# Reading a nanobody interface, edit by edit

The starting design is a 119-residue nanobody that sits against a helix and the neighbouring strands of a DUF192 domain-containing protein from Thermomicrobium roseum. Nothing here is measured experimentally: all structures and binding effects are computational predictions.

Target sequence: MMTVAVSPTLPYAIKYRKHGRIVCLGKICRNDDGELIFGVPYKGRPFRTPSLPLPVYLHLLAAGVRWWIIRFDDQRKAYRIELARVDRVATIGTDGELTVPLRMFEACPYPEWPYAVRSVLIR

Starting nanobody: QVQLVESGGGLVQAGGSLRLSCGASGTIFRIVYMGWYRQASGKQRELVASITSDGFTYYADSVKGRFTISRDNAKNTVYLQMNSLKPEDTAVYYCKAISYGGTRLRSYWGQGTQVTVSS

Co-folded model of the target and the binder:
Amino acid sequence: MMTVAVSPTLPYAIKYRKHGRIVCLGKICRNDDGELIFGVPYKGRPFRTPSLPLPVYLHLLAAGVRWWIIRFDDQRKAYRIELARVDRVATIGTDGELTVPLRMFEACPYPEWPYAVRSVLIR
Amino acid sequence: QVQLVESGGGLVQAGGSLRLSCGASGTIFRIVYMGWYRQASGKQRELVASITSDGFTYYADSVKGRFTISRDNAKNTVYLQMNSLKPEDTAVYYCKAISYGGTRLRSYWGQGTQVTVSS
Repeated sequence: MMTVAVSPTLPYAIKYRKHGRIVCLGKICRNDDGELIFGVPYKGRPFRTPSLPLPVYLHLLAAGVRWWIIRFDDQRKAYRIELARVDRVATIGTDGELTVPLRMFEACPYPEWPYAVRSVLIR
Repeated sequence: QVQLVESGGGLVQAGGSLRLSCGASGTIFRIVYMGWYRQASGKQRELVASITSDGFTYYADSVKGRFTISRDNAKNTVYLQMNSLKPEDTAVYYCKAISYGGTRLRSYWGQGTQVTVSS
């Protein structure tokens, strides 16, 4: 591929094929400061340590996303990690998932996510 | 320890062109991401352009249509063709690579190359 790629219109959802199923992993949008953020909502506590498939992480990094945000909607709490830091603190399992302990995230203001009409399927 | 080495920076008049190159001092196994970043005096480092191992490219809005990133897979070298240069492109340009070889990602940064665009 030798052509300049045009960034998708914001906001958009990130979808990923996992075990033959397409799942929505989160949404990309801009925060009030104009920075790109990637958000994953949870209802209550997560059952698993925060994780992303490697191809999704690389897409977010390449797209210039600054913050990976995890939002606990029941508690209206949010936590973020700068995406540029993830490579230093993540571990990768045999399934190709990057895992970052929640303790590496910092508390942040609870963001409201706009409804995303578009989605991008990451292979 | 392997390091990235940038070259091709310098002084150029507005409207001119430069081509930056970035290569490794040794072998880096399975590079999955390469990117160019820049840092102007007194500002934070910002992403300029990036390319993934499957060939997806991204550009900052400020450089779209003027800059082109490319990669030579045989040499693990990344290039940044910078055309129609403006004074606001003046910065130290850094190369980054990310490798994946097992259970960890590894990041590599270059030392930077100065680009100065005069009016």

Numbering runs sequentially along each chain, without an antibody scheme.

In CDR1, V32 rests on target L58, and Y33 on target L61 and A62. In CDR2, S50 and T57 hydrogen-bond to the backbones of target A62 and A5, while Y58 covers target A62 and A63. In CDR3, Y100 and L105 meet a hydrophobic patch around target L54 and I92, and T103 pairs backbone to backbone with that isoleucine. Binder K96 forms a salt bridge with target D87, and S107 hydrogen-bonds to the same aspartate.

Each candidate edits the reference, meaning the best design so far, and is compared with it.

## 1. Y100L + G102P

In CDR3, Y100 lies against target L54 and I92, while G102 grazes I92. This pair is predicted to bind more tightly and becomes the reference.

L100 keeps both partners and P102 still only grazes, though binder L105 loses target L54. Leucine may suit this aliphatic patch, or proline may stiffen the loop; the candidate cannot separate the two.

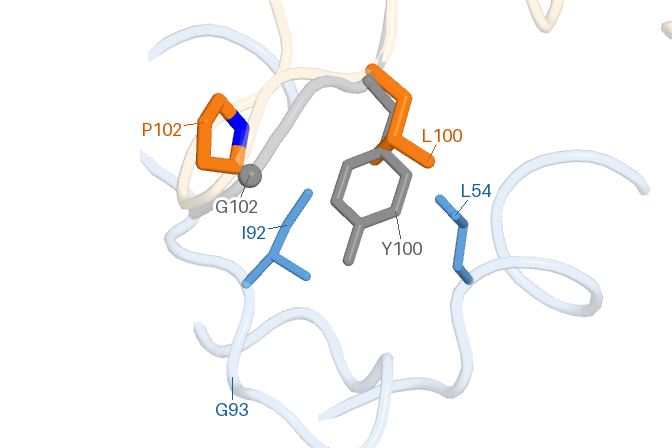
Y100L + G102P beside target L54, I92 and G93, with old side chains gray, new ones orange and target residues blue. Throughout, dashed lines are the polar contacts of just the one model drawn; the text goes by what most predictions agree on, which may be fewer bonds.

## 2. Y33N + T57S

Y33 in CDR1 covers target L61 and A62, and T57 in CDR2 hydrogen-bonds to the target A5 backbone. With these edits, predicted binding comes out far weaker than for the reference.

N33 retains only target L61, and S57 merely brushes the target's N-terminal stretch. Replacing a broad ring with a small polar group probably leaves the helix poorly covered, and the lost hydrogen bond may add to the cost.

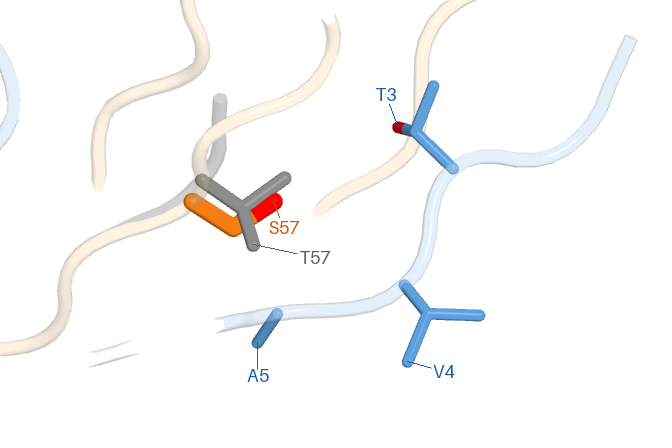
T57S near target T3, V4 and A5.

## 3. S50G + K96Y + R104L

S50 in CDR2 now lightly touches target L61 and A62. In CDR3, K96 pairs with target D87, while R104 hydrogen-bonds to the target A90 backbone and leans on T91. Here the edits sharply lower predicted binding.

No reliable pose emerges, so new contacts cannot be read. Tyrosine cannot replace the salt bridge, nor leucine the side-chain hydrogen bond, so either loss could contribute.

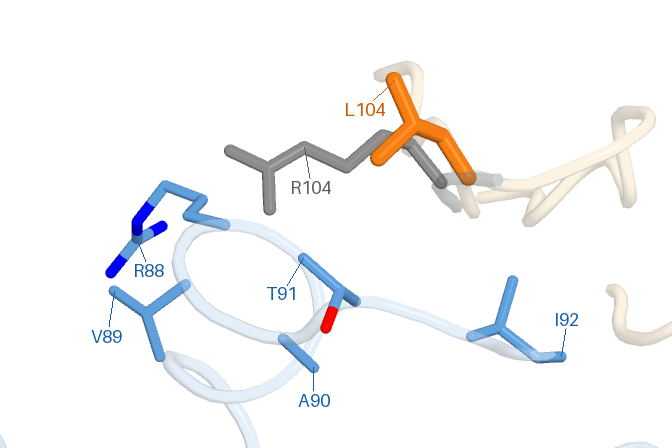
R104L beside the target stretch from R88 to I92.

## 4. G55N + R104W

G55 in CDR2 skims target T3, and R104 holds target A90 and T91. This variant is a worse predicted binder than the reference.

N55 makes only glancing contacts, and W104 just reaches target I92. The salt bridge from binder K96 to target D87 also disappears, suggesting that the disturbance spreads along CDR3.

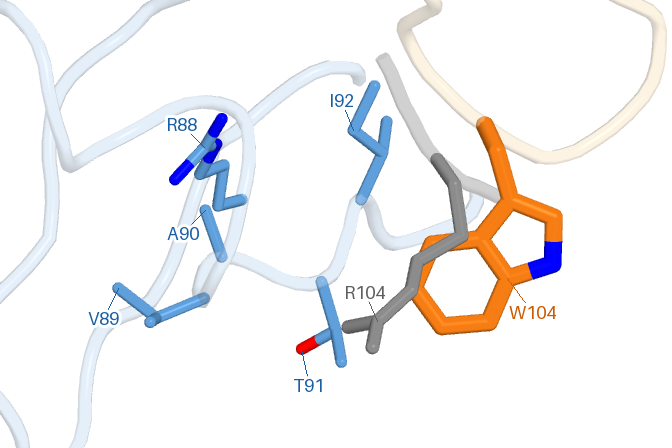
R104W alongside target R88, V89, A90, T91 and I92.

## 5. Y58N + L100I

Binder Y58 lies over target A62, A63 and G64, at the helix end, and L100 touches target L54 and I92. With both edits in place, predicted binding stays about level, and the reference stands.

N58 keeps the alanines and adds a hydrogen bond to the A62 backbone, while I100 keeps only I92. Gains and losses may cancel, but the ring at binder position 58 looks dispensable.

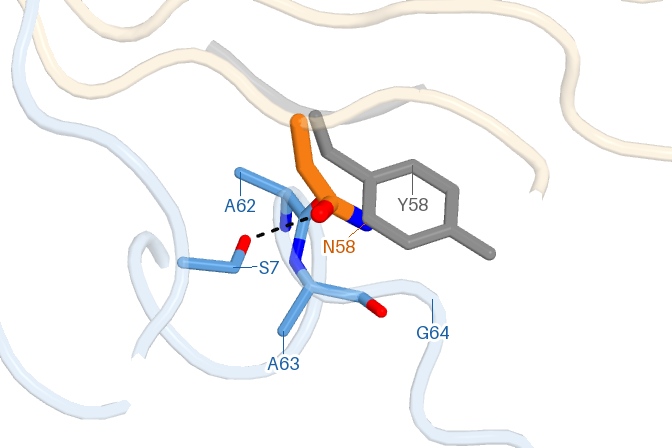
Y58N near target S7, A62, A63 and G64.

## 6. F56M + I98V + L100I

F56 in CDR2 rests on target A5. In CDR3, I98 grazes target Y57, L61 and D87, and L100 meets target L54 and I92. The variant is predicted to bind much like the reference, which is retained.

M56 shifts to target H59, V98 remains peripheral, and I100 keeps both partners this time. These positions seem to tolerate conservative hydrophobic swaps.

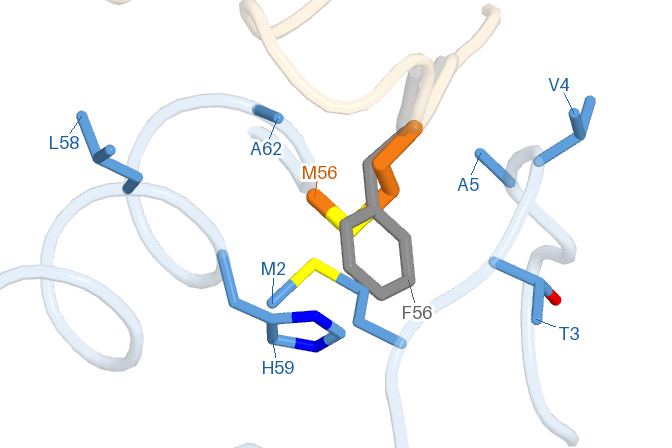
F56M among target residues including A5, L58, H59 and A62.

## 7. R104N + S107R

In CDR3, R104 engages target A90 and T91, and S107 hydrogen-bonds to target D87. With this pair, computed binding comes out weaker.

N104 manages only a faint touch on target I92. R107 gains a salt bridge with target D87 but also sits against the positively charged target R88. That repulsion, the shorter reach at position 104, or both may outweigh the new bridge.

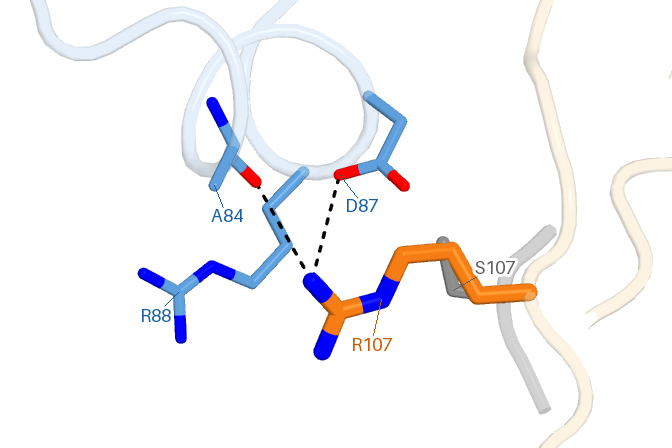
S107R next to target A84, D87 and R88.

## 8. D54S + T57R

In CDR2, D54 has no lasting target contact, and T57 hydrogen-bonds to the target A5 backbone. Here the edits raise predicted binding, and both enter the reference.

S54 also stays clear, while R57 trades the hydrogen bond for packing against target M2 and V4. Its long aliphatic stem may suit these nonpolar neighbours. The pair also makes the binder more positive, so packing need not be the whole explanation.

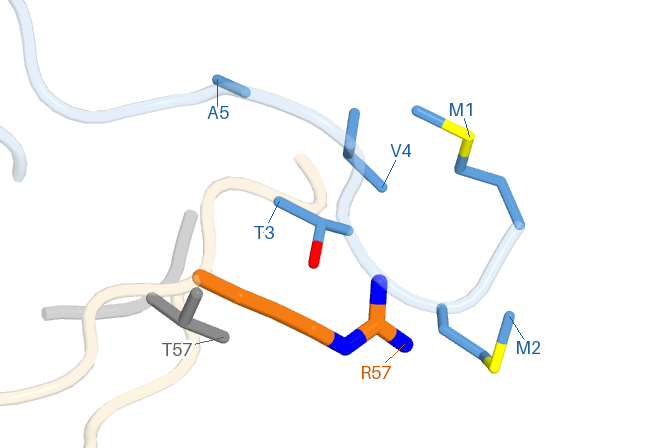
T57R beside the target's N-terminus, M1 to A5.

## 9. T52L + S99E

T52 in CDR2 touches target L58, and S99 in CDR3 has no regular partner. This variant is predicted to be about as good a binder as the reference and is not carried forward.

L52 adds target A62, while E99 remains out of contact. Binder L105 regains target L54, and binder F56 moves from target A5 to V4. Extra contact does not automatically improve the prediction.

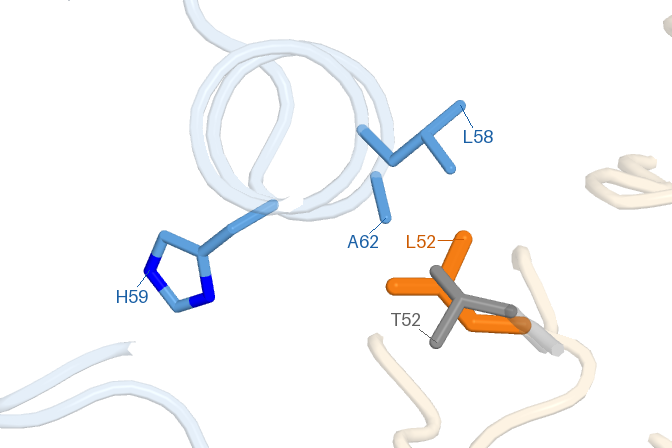
T52L facing target L58, H59 and A62.

## 10. Y58L + I98F

Binder Y58 covers target A62 and A63, and binder I98 skirts target Y57, L61 and D87. With these edits in place, predicted binding falls steeply.

The complex has no dependable pose. Since asparagine is tolerated at position 58 and valine at 98, crowding by the bulkier F98 is a plausible cause, although L58 on the binder cannot be cleared.

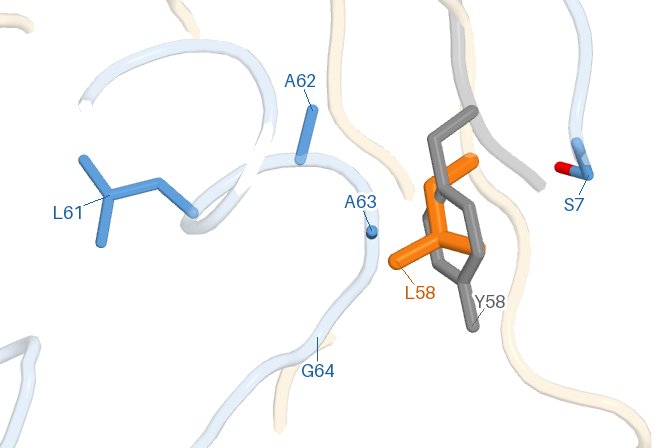
Y58L near target S7 and L61 to G64.

## 11. G55S + R104M

G55 has no persistent contact in this reference, while R104 hydrogen-bonds to the backbones of target R88 and A90 and rests on T91. The variant is predicted to bind more loosely.

S55 skims target T3, and M104 only brushes target A90 and I92. Methionine is long and flexible but cannot donate hydrogen bonds, which points to arginine's polar tip as the useful part. Losing glycine's flexibility could also matter.

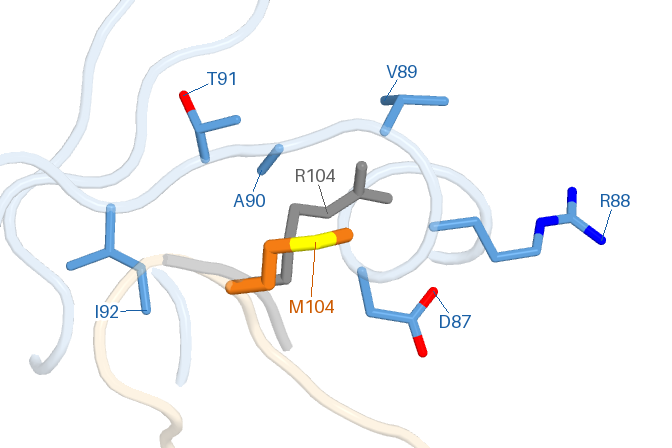
R104M along the target segment from D87 to I92.

## 12. V32W + L105K

V32 in CDR1 meets target L58, and L105 in CDR3 nestles among target Y57, D87, I92 and L98. With this pair, predicted binding comes out much weaker.

The binder cannot be placed with confidence. Tryptophan may be too large against the helix, and lysine would bring charge into a mostly hydrophobic pocket, a cost that nearby target D87 may not repay.

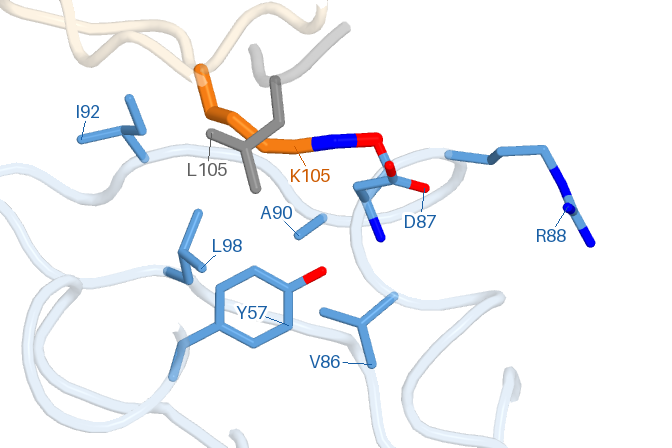
L105K among target residues including Y57, D87, I92 and L98.

## 13. I28E + T52L + Y58G

I28 in CDR1 makes no steady contact. In CDR2, T52 touches target L58, and Y58 covers target A62 and A63. Here the edits raise predicted binding, and all three join the reference.

E28 stays clear, L52 spans target L58 and A62, and G58 hardly reaches A62. Binder L105 recovers target L54. Candidate 9 shows the same gains in contact without improvement, so they do not explain this result alone. Removing the tyrosine may let CDR2 settle, or the added negative charge may help indirectly.

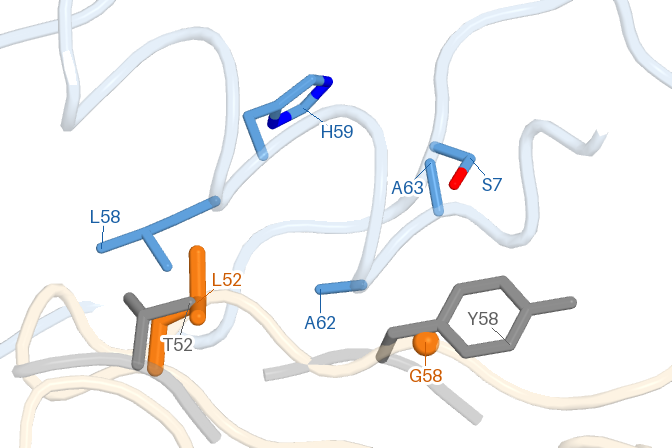
T52L + Y58G near target S7, L58, H59, A62 and A63.

## 14. Y33H + L105R

Y33 covers target L61 and A62, while L105 fills the pocket lined by target L54, Y57, D87, I92 and L98. This variant is a far worse predicted binder than the reference.

No trustworthy pose results. Both edits make a hydrophobic contact more polar, echoing candidates 2 and 12, so either could be responsible.

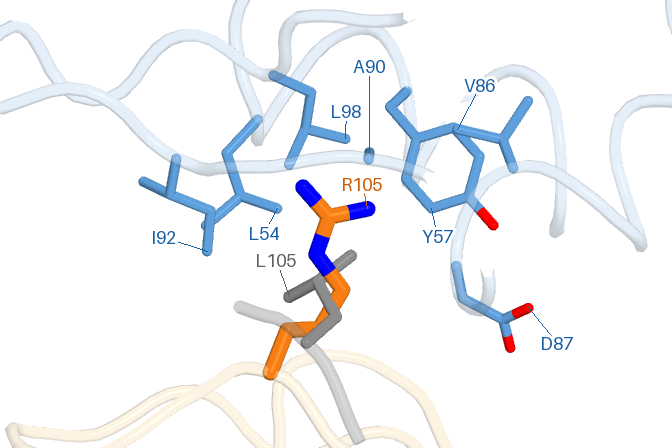
L105R, with the variant laid onto the earlier design's pose, among target residues including L54, Y57, D87 and I92.

## 15. S54Y + R104F

S54 in CDR2 has no stable partner, and R104 hydrogen-bonds to the target R88 backbone. With these edits in place, predicted binding falls.

Y54 likewise finds no partner. F104 lies against target T91 but offers no hydrogen bond, suggesting that packing is a poor substitute here.

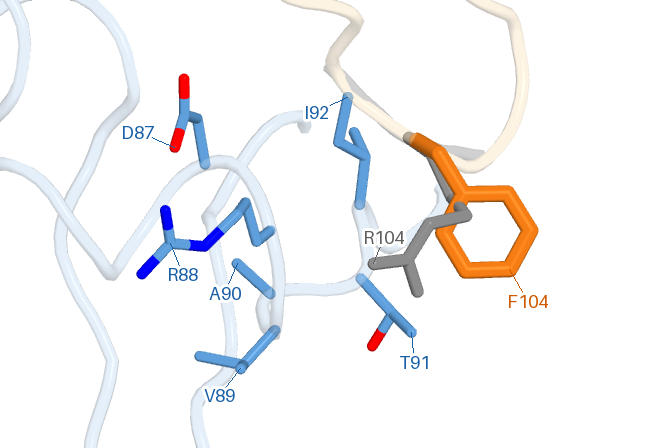
R104F beside target D87 through I92.

## What this target wants

The best design is candidate 13, carrying I28E + T52L + D54S + T57R + Y58G + Y100L + G102P. It is predicted to bind far better than the start, with a confidently modelled interface.

Final nanobody: QVQLVESGGGLVQAGGSLRLSCGASGTEFRIVYMGWYRQASGKQRELVASILSSGFRGYADSVKGRFTISRDNAKNTVYLQMNSLKPEDTAVYYCKAISLGPTRLRSYWGQGTQVTVSS

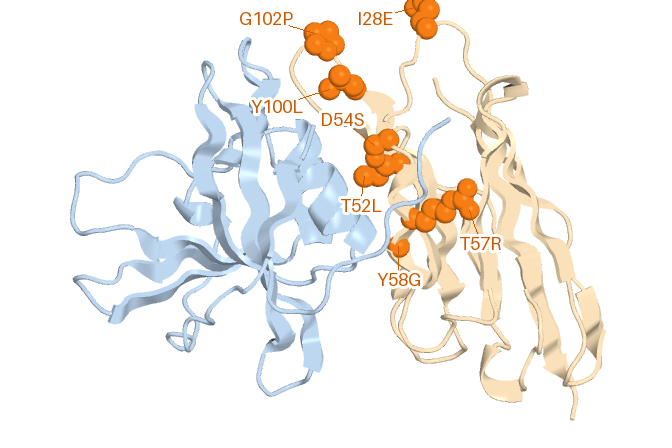
The final complex, with the target pale blue, the binder pale orange and side chains that differ from the start as orange spheres.

Because edits always come in groups, individual preferences remain inferences. The predictions favor hydrophobic cover for the target's L58 to A63 helix face, supplied by binder V32, Y33, L52 and F56, with S50 hydrogen-bonding to the target A62 backbone. Binder position 58 needs no large side chain. At the edge, framework D61 forms a salt bridge with target R30.

In CDR3, they favor leucine at 105 in the pocket around target Y57 and I92, and leucine or isoleucine at 100. Polar anchors surround this core: binder K96 and S107 on target D87, the T103 backbone on target I92, and R104 on the target backbone around R88. Every candidate that replaces that arginine is predicted to bind worse.

The predictions argue against positive charge at binder position 105, smaller polar residues at 33 and, more tentatively, bulky rings at 32 or 98 and arginine at 107, beside target R88.